# A nanobody against an immunity protein 35 domain

Small side chains give a binder little to grip, and exposed backbone is costly to bury unless its hydrogen bonds are satisfied. This site, on an immunity protein 35 domain-containing protein from Mycobacteriales, poses both problems: it centres on a loop rich in alanine and glycine, bordered by larger, mostly nonpolar residues. All structures and binding effects described here are computed, and none has been measured.

Target: MNEMDPNTARMRAVEAIDKLAEAERLGELMIVDSAIVETKEAWYFPYDAVAFVVHGDITAALAGNVPVRVPRDGSALTYEAPAQW

Starting nanobody: QVQLQESGGGLVQAGGSLRLSCAASGHTSSINAVGWFRQAPGKEREFVGAILWILDLTSYADSVKDRFTISRDNAKNTVYLEMNNLKPEDTAVYYCAASVDGPYPISSPRGYDYWGQGTQVTVSS

Modelled complex:
């Protein structure tokens, strides 16, 4: 059974949101580390705009920003909220 | 499909309070955020505030910060806008809107896929 290490999982999530930010012209995004959720199957990496998280511009906060789900088995990541959230 | 229905609007004197409700029905599990917007006659629709599901965070326009509070009751699929210390300039039709797709900045109406029909709030001096 292969399991991805947590730092690799986070790096993949960062790469995904960087690509999302460029594609959708959202400005700089970052992982909200304090809100990461871990299950037996996956990590869930919430993200939001740096302008909001770092600089306090609450009007820059995103809607529809479901977390990056990174499966522990190394399969493809998705944008998905944890169950019952 | 998500349906939204605002209620609780009315006439109130300056300095007064009102609580608006936004009842959601249909495919409500898909909602990522609910925003409140308002539109006075002859003006463009203005962001009031929003509540985000994932972070359980609220955000407000500067003009209403510290006077308005957004909360939700998941059991009732309802979001509330509690408005305190109302001013005549708060007079408008208030709309709730739900985001099911994204990401978009919460202050942008374009980020909201479903809209209620609005409820009138009138603040007399």
């Amino acid at each position: 059974m292969n399991e991805m290490d947590p730092n690799t999982a986070r790096m993949r999530a960062v790469e995904a949101i960087d690509k999302l930010a460029e594609a959708e012209r959202l400005g700089e995004l970052m992982i909200v580390d304090s809100a990461i959720v871990e299950t037996k199957e996956a990590w869930y990496f919430p993200y939001d705009a740096v302008a909001f998280v770092v600089h306090g511009d609450i009007t820059a906060a995103l809607a529809g920003n479901v977390p990056v789900r990174v499966p522990r088995d190394g399969s493809a990541l998705t944008y998905e909220a944890p169950a019952q959230w | 499909q998500v349906q939204l229905q605002e209620s609780g609007g009315g006439l109130v004197q300056a300095g007064g309070s009102l609580r608006l409700s936004c009842a959601a029905s249909g495919h409500t599990s898909s909602i990522n955020a609910v925003g409140w917007f308002r539109q006075a006659p002859g003006k463009e629709r203005e962001f009031v505030g929003a509540i985000l599901w994932i972070l359980d965070l609220t955000s407000y326009a500067d003009s209403v910060k510290d006077r308005f509070t957004i909360s939700r009751d998941n059991a009732k699929n309802t979001v509330y806008l509690e408005m305190n210390n109302l001013k005549p300039e708060d007079t408008a039709v208030y709309y709730c809107a739900a985001s099911v797709d994204g990401p978009y900045p919460i202050s942008s109406p374009r980020g909201y896929d479903y809209w209620g029909q609005g409820t009138q709030v009138t603040v007399s001096s």

Numbering runs sequentially along each chain, without an antibody scheme. At the outset, the binder's CDR3 lies against target residues Thr59 to Asn65, while CDR2 reaches target Phe52 and Ile58. Each mutant carries one substitution in the binder and is compared with the reference, the best design up to that point.

## 1. Y104R

Tyr104, in CDR3, shares a backbone hydrogen bond with target Ala63. If we introduce arginine, the prediction is looser binding, and the reference stands. The mutant cannot be placed reliably on the target, so no contacts explain the result. A flexible cation may simply be a poor replacement for the ring.

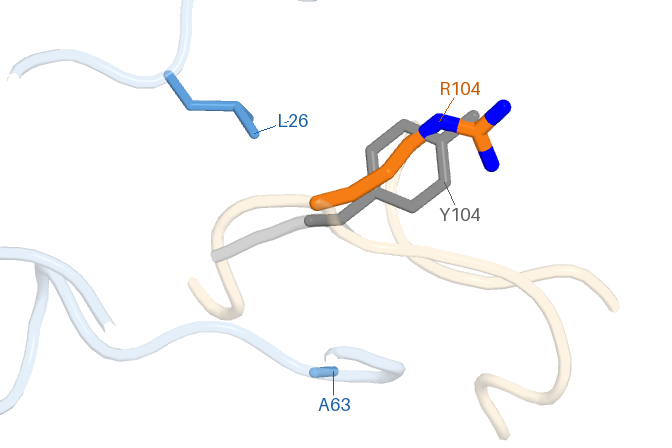
Y104R near target Leu26 and Ala63, with the old side chain gray, the new one orange and target residues blue. Only one of the repeated predictions is pictured each time, with dashes for its possible hydrogen bonds; only those that persist from model to model count as bonds in the text.

## 2. S99F

Ser99, in CDR3, only grazes target Ala63 and Gly64. Variant S99F is predicted to be strongly affinity-enhancing and becomes the reference. The ring rests against Ala63, probably covering nonpolar surface that serine leaves open. Elsewhere, binder Ser59 gains a hydrogen bond to the target Thr59 backbone, and binder Leu57 and Pro103 reach target Ile58 and Tyr47, respectively. Binder Asn32 leaves target Gly64, and Pro103 leaves target Leu26.

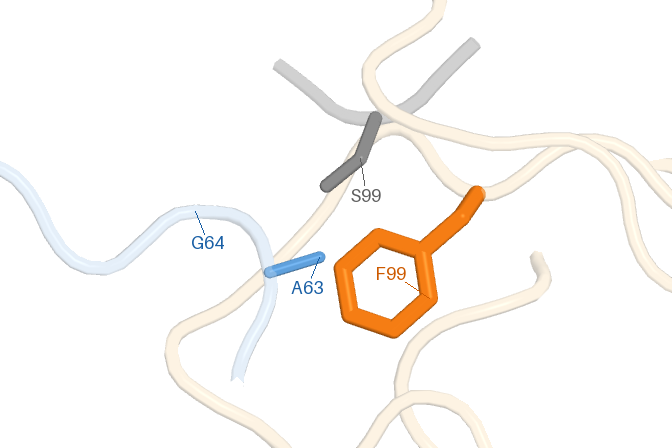
S99F beside target Ala63 and Gly64.

## 3. P103W

Pro103, in CDR3, nestles against target Leu20, Tyr47 and Asn65. P103W is predicted to be a large setback and is discarded. No dependable binding geometry emerges. The indole may be too bulky for this spot, and removing proline may also loosen the loop.

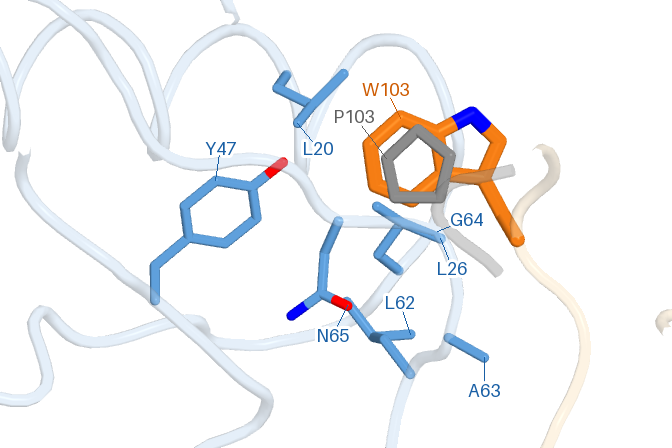
P103W among target residues including Leu20, Tyr47 and Asn65.

## 4. Y104L

In the current reference, Tyr104 hydrogen-bonds to target Glu24 and touches Leu26, besides pairing with the Ala63 backbone. Leucine likely makes the nanobody a looser binder and is not kept. Only the backbone bond survives, and binder Pro103 and Pro105 lose target Tyr47 and Ala60, respectively. Since arginine also fares worse, tyrosine's combination of ring and hydroxyl appears to matter.

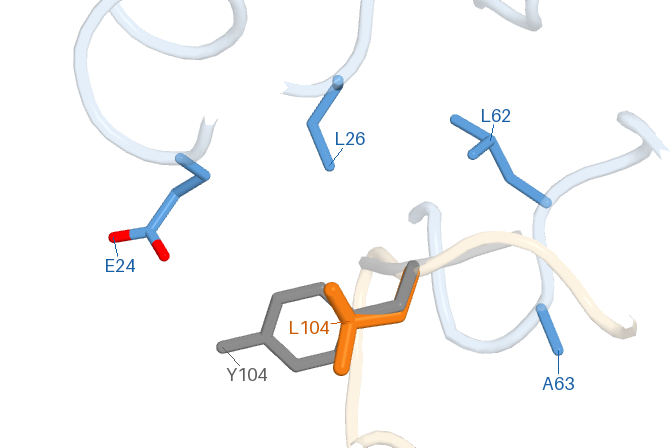
Y104L near target Glu24, Leu26 and Ala63.

## 5. R110K

Arg110, in CDR3, forms a salt bridge with target Glu24 and a hydrogen bond to its backbone. With lysine in its place, we expect looser binding, so arginine stays. Lysine keeps the charge but scarcely meets Glu24. The longer reach and multiple donors of arginine probably let it engage carboxylate and backbone together.

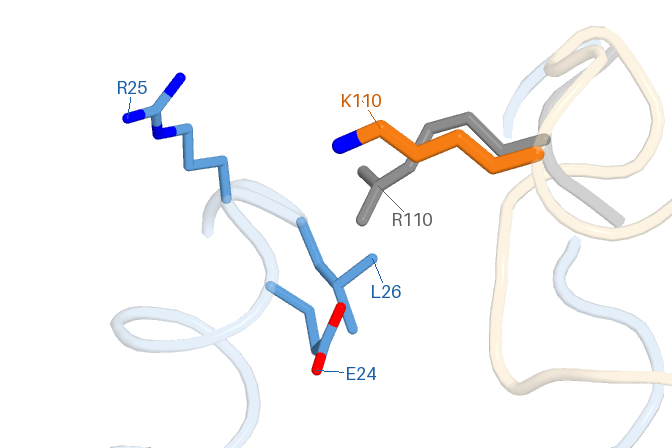
R110K beside target Glu24, Arg25 and Leu26.

## 6. D101H

Asp101, in CDR3, has only glancing contact with target Ala63 and Gly64. Variant D101H is predicted to be affinity-preserving, leaving the reference unchanged. Histidine finds no lasting partner on the target, which suggests that neither side chain contributes much.

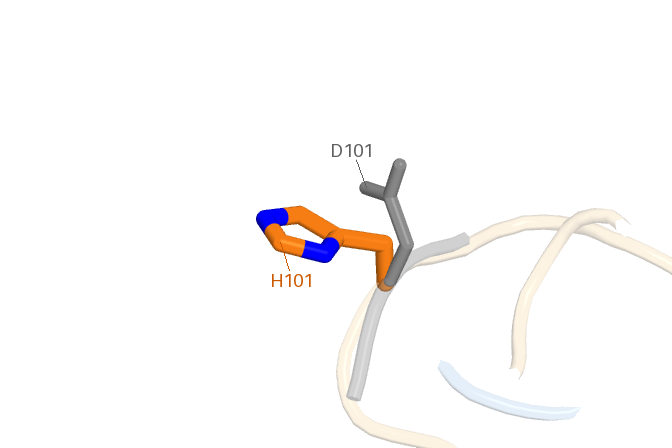
D101H, with no target residue close enough to be drawn.

## 7. P105R

Pro105, in CDR3, lies against target Ala60 and Leu62. In the prediction, P105R is a wash, and it is not carried forward. Arginine retains Ala60 but not Leu62, and binder Pro103 loses target Tyr47. The methylene groups of arginine may supply enough nonpolar surface to stand in for the ring.

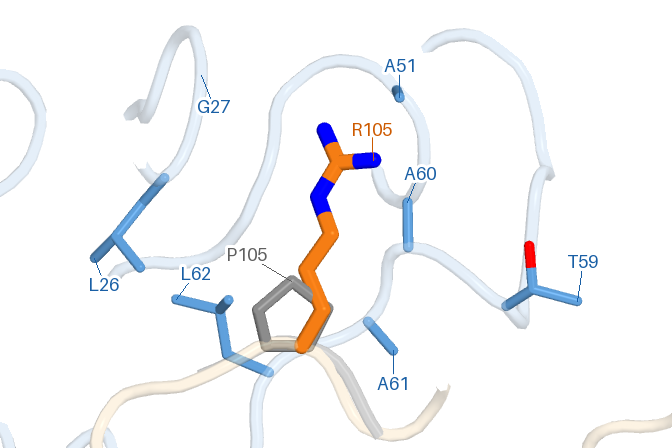
P105R near target residues including Thr59, Ala60 and Leu62.

## 8. I106W

Ile106, in CDR3, touches target Ala61 and Ala63 and pairs with the Ala61 backbone. Tryptophan likely makes the nanobody a much looser binder and is dropped. It preserves the pairing, contacts Ala61 and target Ile58, and even hydrogen-bonds to the Ile58 backbone. However, binder Ser59 loses its bond to target Thr59, and binder Pro103 loses target Tyr47. The indole seems to make its own contacts at its neighbours' expense.

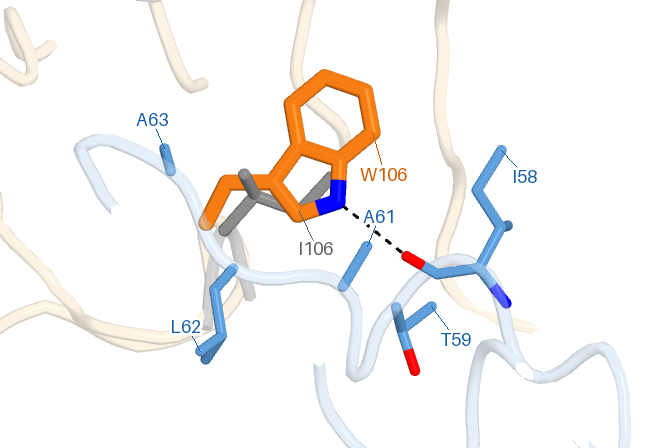
I106W near target Ile58, Thr59, Ala61 and Ala63.

## 9. I106V

Valine shortens the same Ile106, which sits against target Ala61 and Ala63, by one carbon. If we introduce it, the prediction is tighter binding, and this mutant becomes the reference. Val106 keeps the Ala61 backbone bond, while its side chain now meets target Thr59. Binder Leu55 gains target Phe52, and binder Leu57 releases target Ile58. A smaller branched residue plausibly lets the backbones settle together with less crowding.

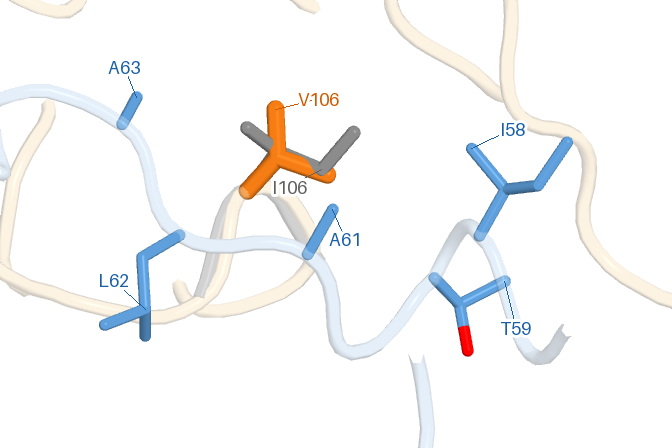
I106V near target Thr59, Ala61 and Ala63.

## 10. I54R

Ile54, in CDR2, touches target Val66 and Pro67 in the starting design but has no persistent contact in the current reference. Variant I54R is predicted to be affinity-enhancing and is adopted as the reference. Arginine extends to target Trp85. A guanidinium group beside an indole can form a cation–π interaction, a reasonable though unproven explanation.

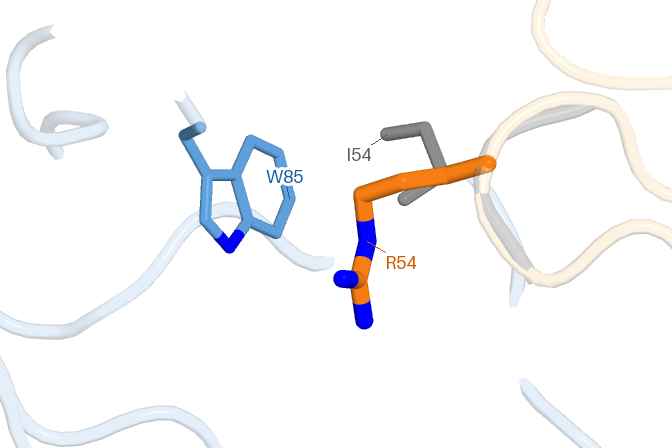
I54R beside target Trp85.

## 11. S59F

Ser59, in CDR2, touches target Ile58 and hydrogen-bonds to the Thr59 backbone. S59F is likely a setback, so serine is retained. The ring contacts target Phe52, Ile58 and Ala61, and binder Val106 gains target Ala63. But the hydrogen bond disappears, binder Leu55 and Leu57 both lose Phe52, and binder Pro105 loses target Ala60. The added nonpolar contact apparently fails to repay the lost hydroxyl and disturbed packing.

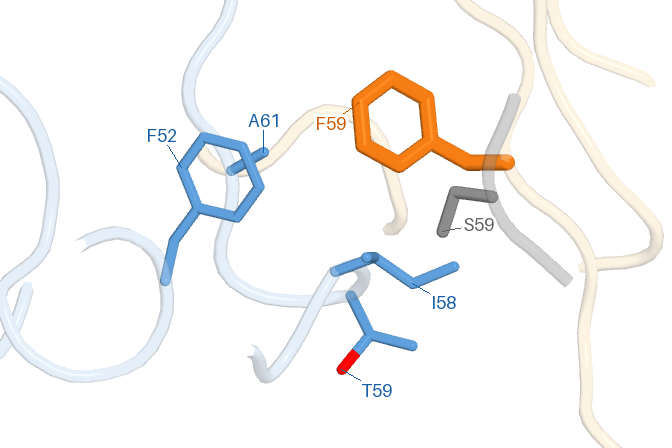
S59F among target Phe52, Ile58, Thr59 and Ala61.

## 12. L52M

Leu52, in CDR2, just brushes target Ala61 and Leu62. Methionine likely makes the nanobody neither tighter nor looser, and the reference holds. Met52 settles against Ala61, while binder Leu57 and Pro103 regain target Ile58 and Tyr47, respectively. These contacts do not explain why the outcome is level, though the two side chains are similar in size and polarity.

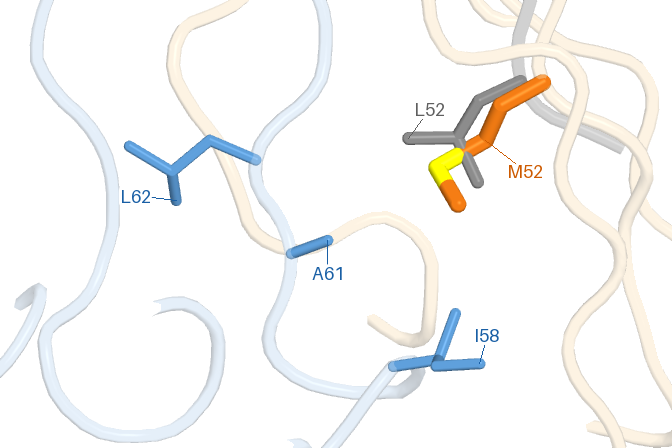
L52M near target Ile58, Ala61 and Leu62.

## 13. L57I

Leu57, in CDR2, leans on target Phe52. With isoleucine here, we expect steady binding, so leucine remains. Ile57 keeps Phe52 and adds target Ile58. This nonpolar patch seems to accept either branching pattern.

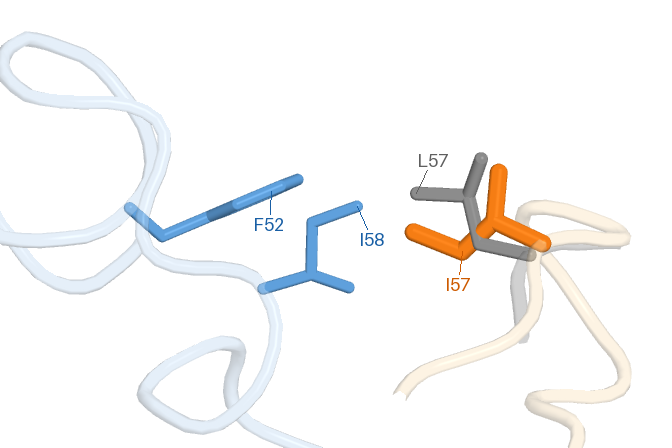
L57I beside target Phe52 and Ile58.

## 14. V106Y

Val106 touches target Thr59 and pairs with the Ala61 backbone. Variant V106Y is predicted to be strongly affinity-lowering and is set aside. Like tryptophan, tyrosine keeps the pairing, contacts target Ile58 and Ala61, and hydrogen-bonds to the Ile58 backbone. Binder Ser59 again loses its bond to Thr59, and binder Leu55 and Leu57 lose target Phe52. Although binder Pro103 and Tyr104 regain target Tyr47 and Glu24, respectively, the shared pattern suggests that an aromatic ring here crowds CDR2.

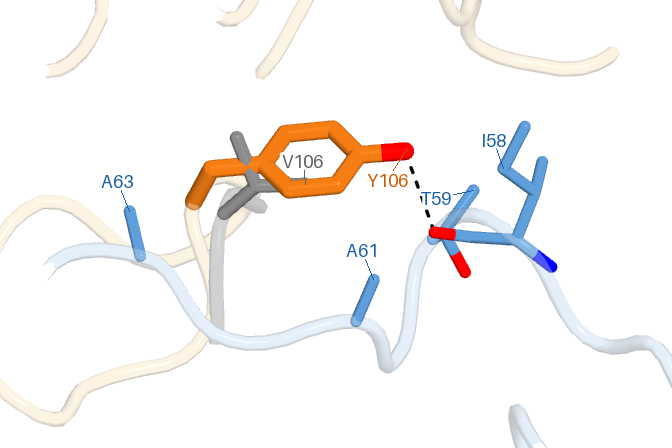
V106Y near target Ile58, Thr59, Ala61 and Ala63.

## 15. P103Y

Pro103 now contacts target Leu20 and Asn65. P103Y is predicted to be a large setback and is not kept. Tyrosine retains both partners and adds target Leu26. Binder Gly102 pairs with the Asn65 backbone, binder Tyr104 bonds to target Glu24, and binder Asn32 regains target Gly64. These gains leave the result unexplained. Together with tryptophan, it suggests that proline's compactness or backbone restraint is what counts.

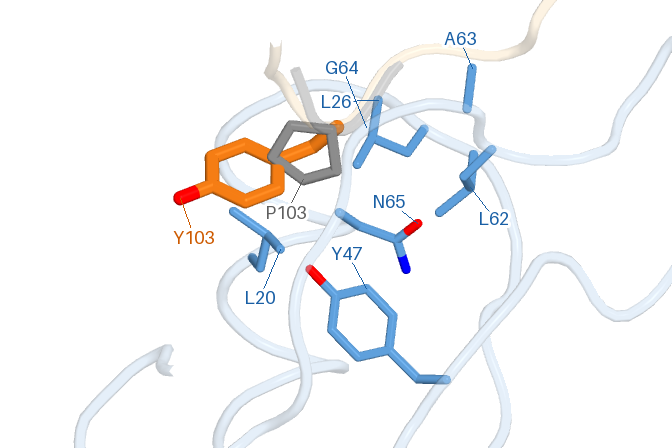
P103Y among target residues including Leu20, Leu26 and Asn65.

## 16. L55Q

Leu55, in CDR2, rests against target Phe52. Glutamine likely leaves the nanobody neither tighter nor looser and is not adopted. Gln55 gives up Phe52 and only skims target Leu62, while binder Leu57 and Pro103 regain target Ile58 and Tyr47, respectively. Either these shifts compensate or the leucine contact is worth little.

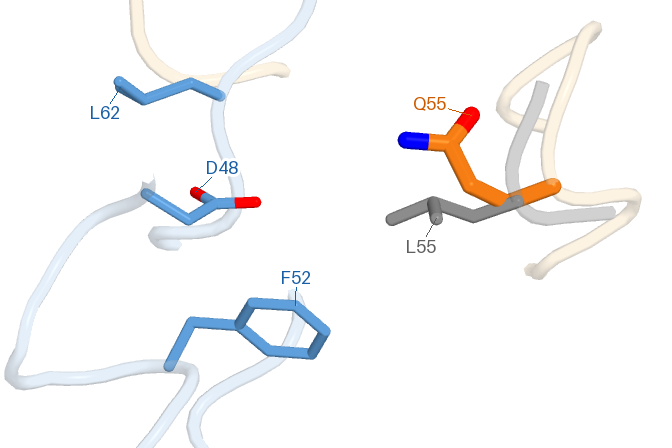
L55Q near target Asp48, Phe52 and Leu62.

## What the target asks of a binder

The best design is mutant 10, which combines S99F, I106V and I54R. Its modelled interface is confidently placed, and its predicted binding is far better than that of the starting nanobody.

Final nanobody: QVQLQESGGGLVQAGGSLRLSCAASGHTSSINAVGWFRQAPGKEREFVGAILWRLDLTSYADSVKDRFTISRDNAKNTVYLEMNNLKPEDTAVYYCAAFVDGPYPVSSPRGYDYWGQGTQVTVSS

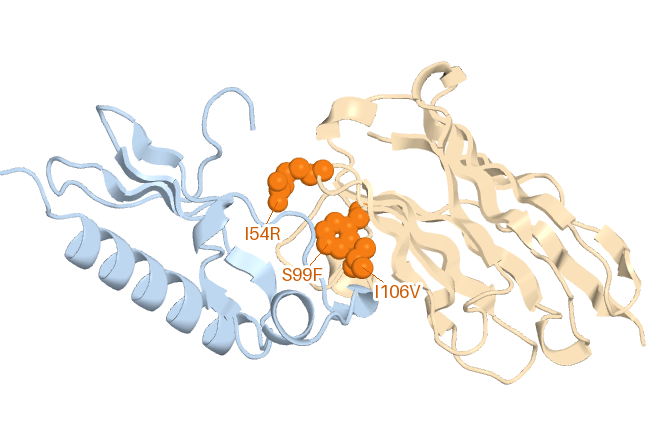
The final complex, with the target pale blue, the binder pale orange and side chains that differ from the start as orange spheres.

The predictions favor a CDR3 that pairs with the target's backbone: binder Tyr104 with Ala63, Val106 with Ala61 and Ser107 with Thr59. Within this stretch they favor proline at 103, tyrosine at 104 and a small branched side chain at 106. Nearby, binder Ser59 supplies a small hydroxyl group to the target Thr59 backbone.

Larger side chains are favored where there appears to be room or a distant partner: binder Phe99 against target Ala63, Arg54 against target Trp85, and Arg110 against target Glu24. Binder positions 52, 55, 57, 101 and 105 each tolerate the one alternative tried.

The predictions argue against aromatic rings at binder positions 59, 103 and 106, arginine or leucine at 104, and lysine at 110. On this surface, a new contact seems worth little if it costs the loop its shape or a neighbour its hydrogen bond.